The target is a bacterial DUF4926 domain-containing protein. Its binding site lies mostly on β-strands and their adjoining loops, where aromatic and aliphatic side chains sit beside polar and acidic ones.

Target sequence: MPELFDVVELTVDIPEHGLCAGMQGTIVHCHSGSYEAEFSNGAGETLDFLSLVPEQFIVVWRARTKSWVPLRERIAVLMDRLPEEAEREILDLAYILHARKHQSLTRRDAV

The starting design is an 80-residue minibinder that meets this site with five strands: NHGLNIKIKGEGIIIRAPGGLRVILVRVSKEEFIAFVRDRKGIDLYDIDLKNLEEDLRAIKDVPDYVIDELIKFARKLAQ

All structures and outcomes described here are computed, and none has been confirmed by experiment. Each variant is made from, and compared with, the best design so far, called the working design. Changes always refer to binder residues.

### F36R

The first variant, F36R, is predicted to bind more weakly than the starting design. Binder F36, on strand 4, rests against target F5, V7 and T26. The variant cannot be placed reliably, but a charged side chain probably suits this largely nonpolar patch poorly.

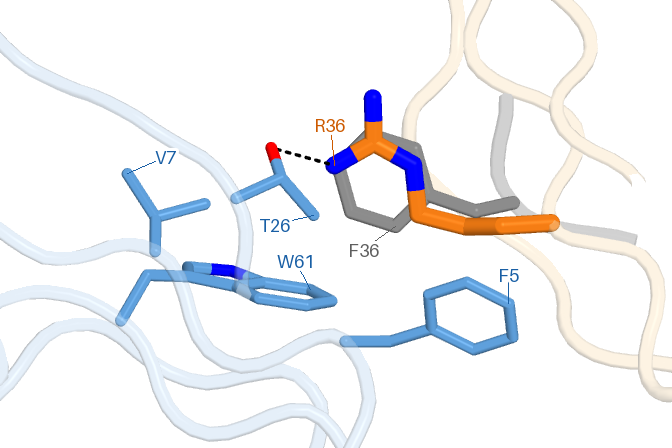
F36R beside target F5, V7, T26 and W61, with the old side chain gray, the new one orange and target residues blue. In every panel, a dashed line is a polar contact in that particular model; the text goes by what most predictions agree on, which may be fewer bonds.

### R16Q

Predicted binding under R16Q is impaired. On strand 2, binder R16 forms a salt bridge with target E38 and both hydrogen-bonds to and packs against target S40 and T46. The new geometry is uncertain, but glutamine may replace neither the charge pairing nor the packing.

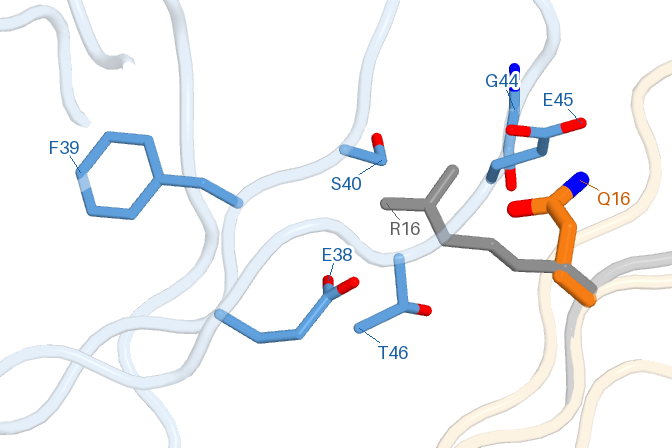
R16Q with target E38, S40 and T46.

### I43Y

I43Y renders the binder less potent in the prediction. Binder I43, on strand 5, lies against target W61 and W68. No dependable arrangement emerges for tyrosine, whose ring may be too bulky beside the two tryptophans.

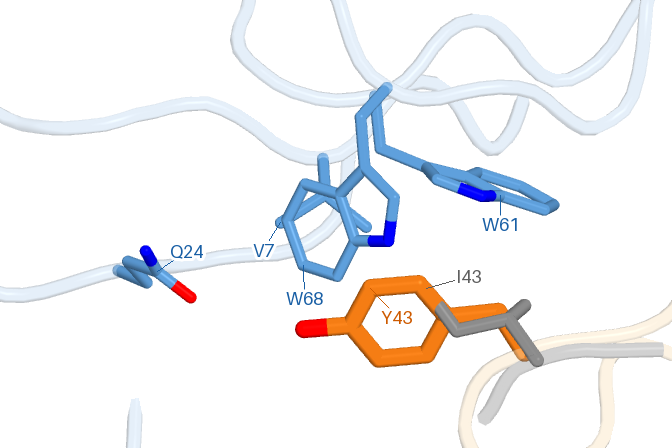
I43Y near target V7, Q24, W61 and W68.

### R38D

Against the working design, R38D likely loses on computed binding. Binder R38 reaches from strand 4 to hydrogen-bond with target Q24. Aspartate is plausibly too short to do so and also reverses the charge, although its contacts remain unresolved.

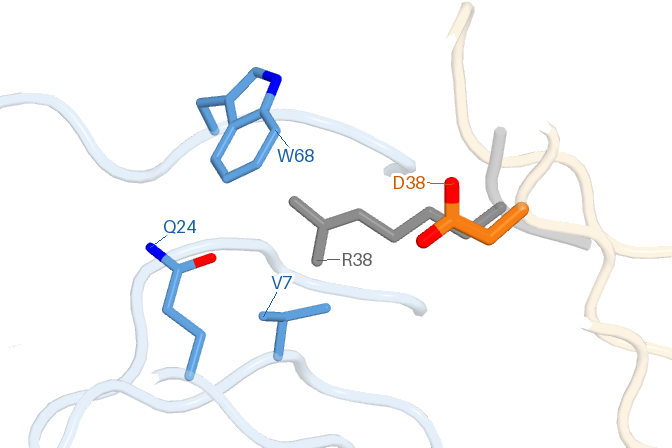
R38D with target V7, Q24 and W68.

### K9F and F36R

Together, K9F and F36R lower the expected affinity. Binder K9, on strand 1, normally touches target F49, while binder F36 covers the patch around target F5. The complex is not modelled with confidence, and since F36R is unfavorable alone, the effect of K9F is unknown.

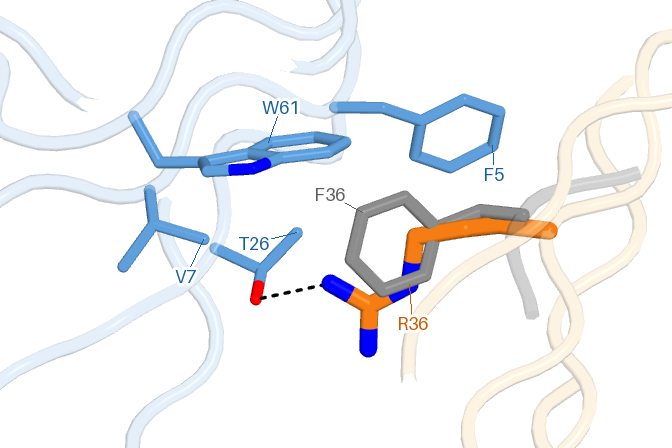
The F36R change among target F5, V7, T26 and W61.

### I14V

The I14V variant is predicted to bind far more strongly and becomes the working design. Valine on strand 2 contacts target E38 and F49 just as isoleucine does, while binder R16 stops packing against target T46. Removing one methyl group may ease the fit, but the contacts do not explain so large a gain.

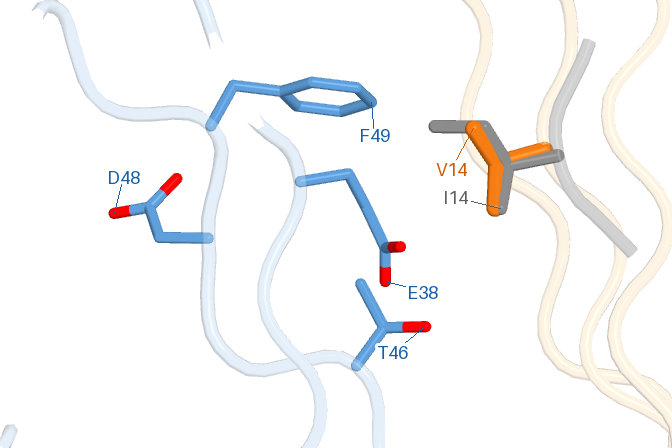
I14V with target E38, T46, D48 and F49.

### F36L

Modelled binding under F36L is severely impaired. In the working design, binder F36 touches target W61 as well as F5, V7 and T26. Leucine yields no reliable placement, suggesting that hydrophobicity alone is insufficient and that its short, branched shape cannot span the patch.

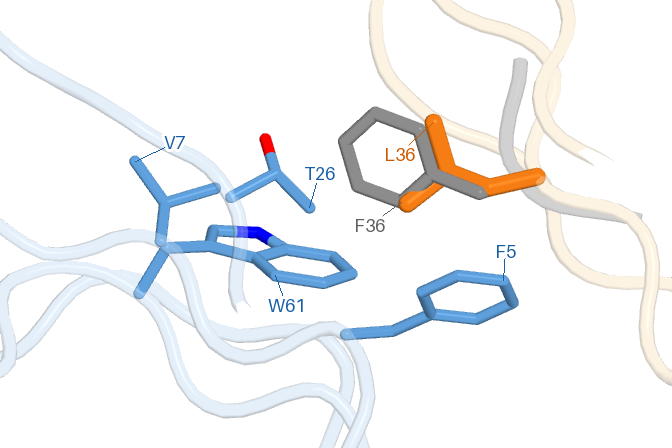
F36L beside target F5, V7, T26 and W61.

### R22K

R22K makes the binder far more potent by prediction and is carried forward with I14V. On strand 3, lysine keeps arginine's salt bridge to target E38 and hydrogen bond to target T26, but gives up the bond to target S40. Binder V26 also gains contact with target L4. The smaller charged group may fit more comfortably, though the contacts alone do not account for the size of the effect.

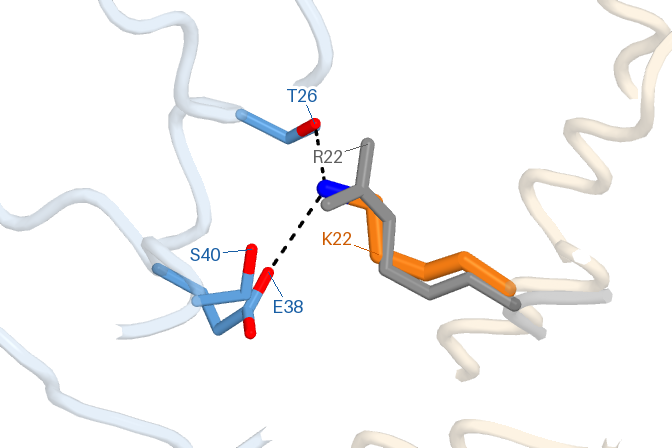
R22K with target T26, E38 and S40.

### K9V and V26F

Against the working design, K9V with V26F likely loses heavily on predicted binding. Binder K9 now lies against target E36 and F49 and forms a salt bridge with the former, while binder V26, on strand 3, meets target L4 and F5. With the variant's position uncertain, either a lost charge pair or crowding by the new ring could be responsible.

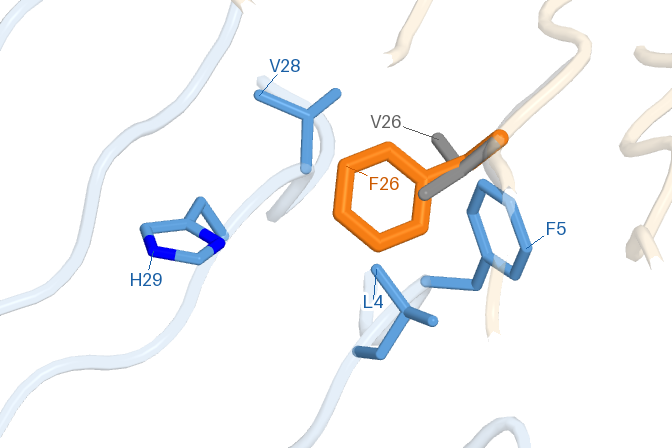
V26F laid onto the earlier design's pose, near target L4, F5, V28 and H29.

### I43W

I43W sharply lowers the computed affinity. It replaces the isoleucine against target W61 and W68, and no trustworthy complex results. Taken with I43Y, this suggests that the position has little room for large aromatic rings.

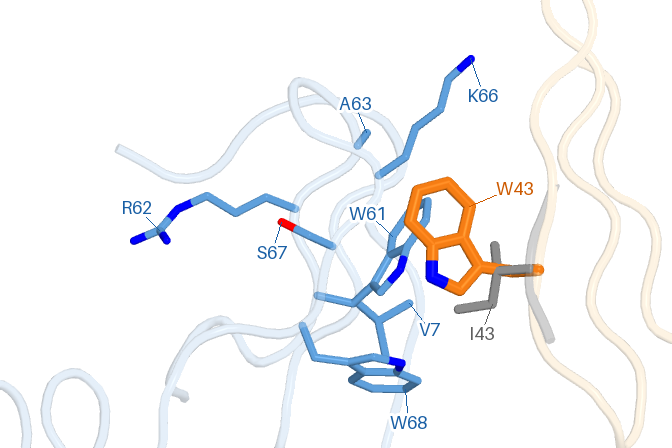
I43W superimposed on the earlier design's pose, near target W61, A63, K66 and W68.

### F36N

The F36N variant is expected to bind far more weakly than the working design. Asparagine retains contact with target F5 but not V7 or T26. Elsewhere, binder R38 loses its hydrogen bond to target Q24, and binder I43 and L45 part from target W68 and W61, respectively. A small polar residue here appears to loosen this whole side of the interface.

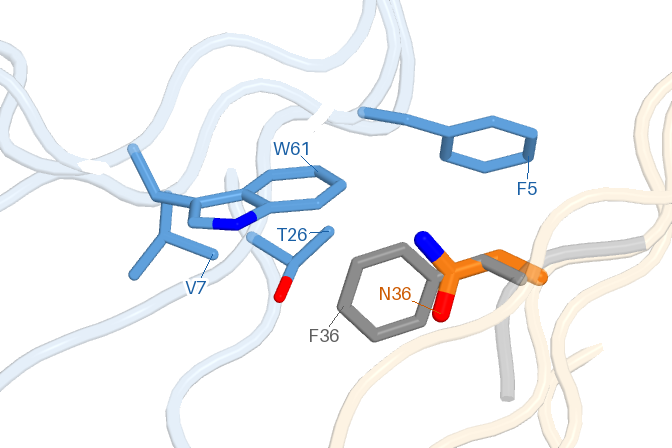
F36N with target F5, V7, T26 and W61.

### N5Y

Predicted binding under N5Y is roughly preserved, and the change is not retained. Binder N5, on strand 1, only grazes target E45 and T46, whereas tyrosine packs against both and hydrogen-bonds to the T46 backbone. These gains may be offset as binder K7 leaves target F49 and binder V26 leaves target L4.

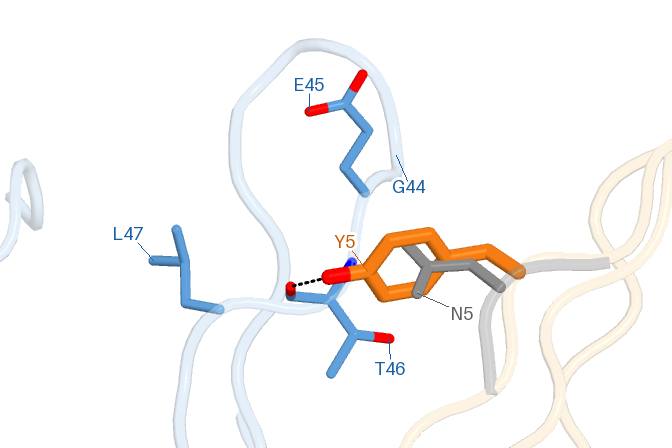
N5Y beside target G44, E45, T46 and L47.

### R16M and F36M

R16M with F36M leaves the binder about equally potent in the prediction, so the working design stands. Binder M16 loses the salt bridge to target E38, keeps contact with S40 and adds G44. Binder M36 keeps target F5 and T26 and exchanges V7 for W61. Binder K22 and I24 both settle against target E38, giving up a hydrogen bond to target T26 and contact with target V28, respectively. Long, flexible methionines may compensate through packing, but neither change is isolated.

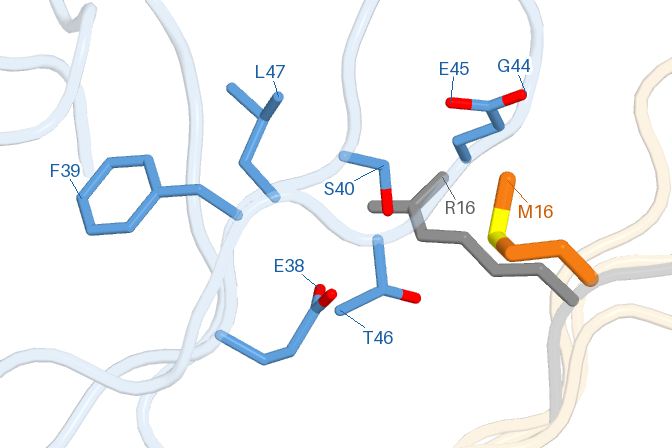
The R16M change near target E38, S40, G44 and L47.

### I24Y and V26L

Relative to the working design, I24Y with V26L likely loses by a wide margin on modelled binding. On strand 3, binder I24 contacts target F5, T26 and V28, and binder V26 contacts target L4 and F5. Enlarging both may overfill this region, though the variant has no dependable structure and the two effects cannot be separated.

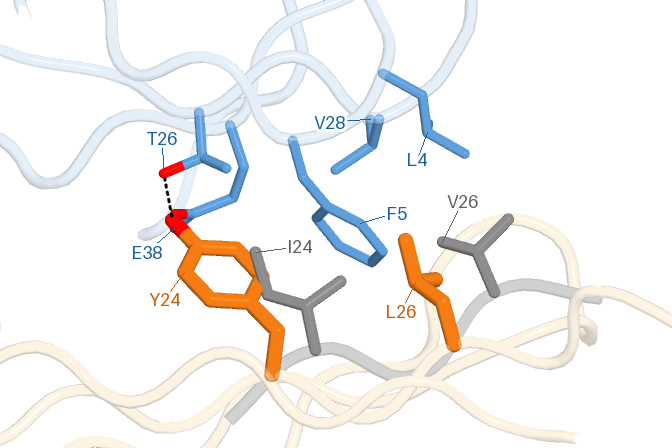
I24Y and V26L with target L4, F5, T26, V28 and E38.

### V14R

V14R lowers the predicted affinity. Arginine stays against target E38 and adds a salt bridge to it, but forfeits valine's contact with target F49. Binder K9 and V26 also lose packing with target E36 and L4, respectively. Since binder R16 and K22 already pair with target E38, another positive charge may be worth less than a compact nonpolar contact.

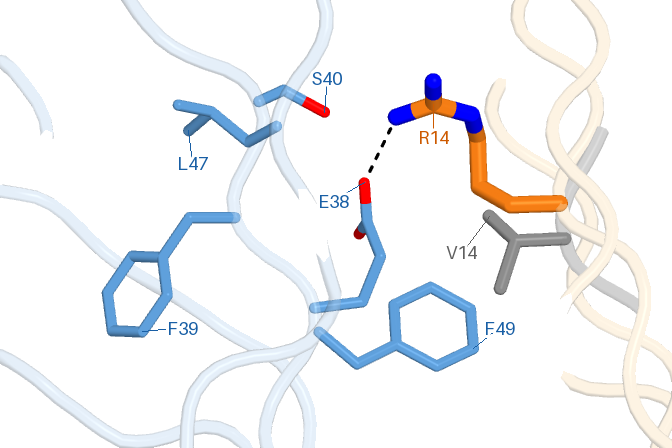
V14R with target E38, S40, L47 and F49.

### K9L and F36L

The variant combining K9L and F36L is computed to bind far more weakly. It removes the charge paired with target E36 and the ring covering target F5, V7 and T26, and its placement is uncertain. F36L alone is strongly unfavorable in an earlier background, so little can be inferred about K9L.

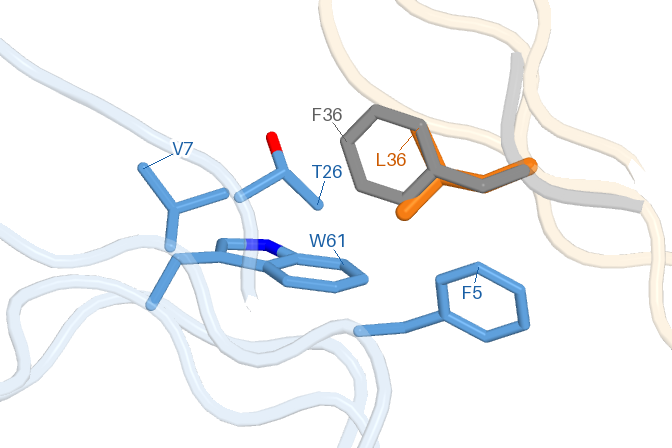
F36L laid onto the earlier design's pose, beside target F5, V7, T26 and W61.

### F36R in the V14 and K22 background

Expected binding under F36R is greatly impaired in the design carrying I14V and R22K. The ring against target F5, V7 and T26 is removed, and again no reliable complex emerges. Gains on the neighboring strands apparently do not make a charge acceptable here.

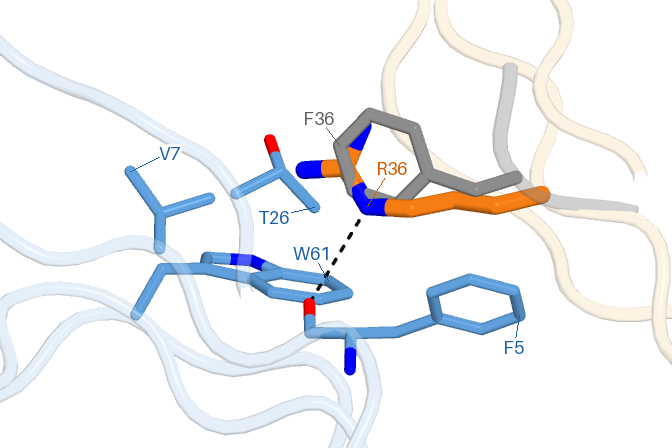
F36R with target F5, V7, T26 and W61.

### G12I and I34K

G12I with I34K renders the binder more potent by prediction, and both changes are kept. Binder G12, on strand 2, has no steady contact, whereas isoleucine reaches target V28 and F49. On strand 4, binder K34 touches target F5 as I34 does, presumably through its aliphatic stem, while binder V26 loses target L4. The added nonpolar packing is a plausible explanation, but neither change can be credited alone.

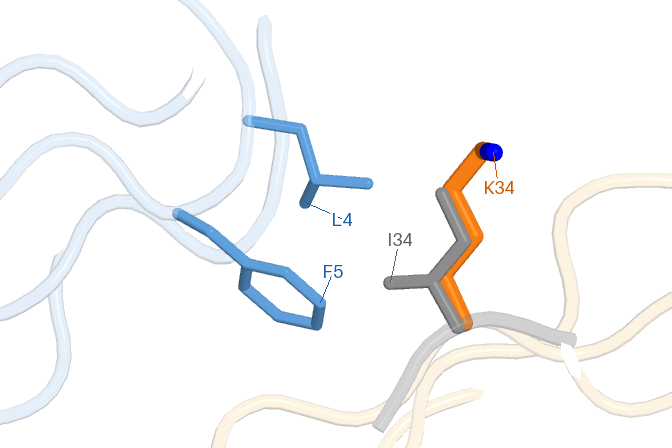
The I34K change beside target L4 and F5.

### The resulting interface

The best design overall carries G12I, I14V, R22K and I34K. Its interface is modelled with confidence, and it is predicted to bind far more strongly than the start.

Final sequence: NHGLNIKIKGEIIVIRAPGGLKVILVRVSKEEFKAFVRDRKGIDLYDIDLKNLEEDLRAIKDVPDYVIDELIKFARKLAQ

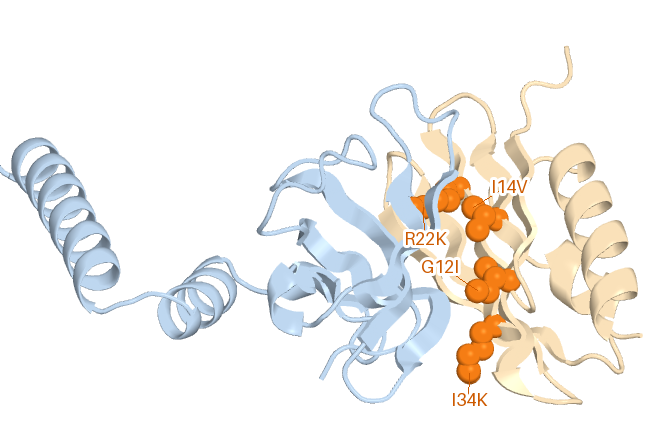
The final complex, with the target pale blue, the binder pale orange and side chains that differ from the start shown as orange spheres.

The predictions favor closely fitted nonpolar side chains over the target's hydrophobic surface. Binder F36 covers target F5, V7 and T26, and the position appears to need both reach and nonpolar character: arginine, asparagine and leucine are disfavored, while methionine is tolerated in the one variant that includes it, alongside R16M. Binder I24 and V26 also meet target F5, and binder I43 and L45 cover the region around target W61. Near target F49, valine is preferred at binder position 14, accompanied in the best design by isoleucine at 12.

Around this packing, the predictions favor long basic side chains. Lysine is preferred to arginine at binder position 22, where it engages target T26 and E38. Binder R16 also pairs with target E38, binder R38 hydrogen-bonds to target Q24, and binder K9, never changed alone, pairs with target E36. The binder changes to avoid, on this evidence, are large aromatic rings at 43, joint enlargement of 24 and 26, glutamine at 16, aspartate at 38, and arginine at 14, where an added salt bridge comes at the cost of packing.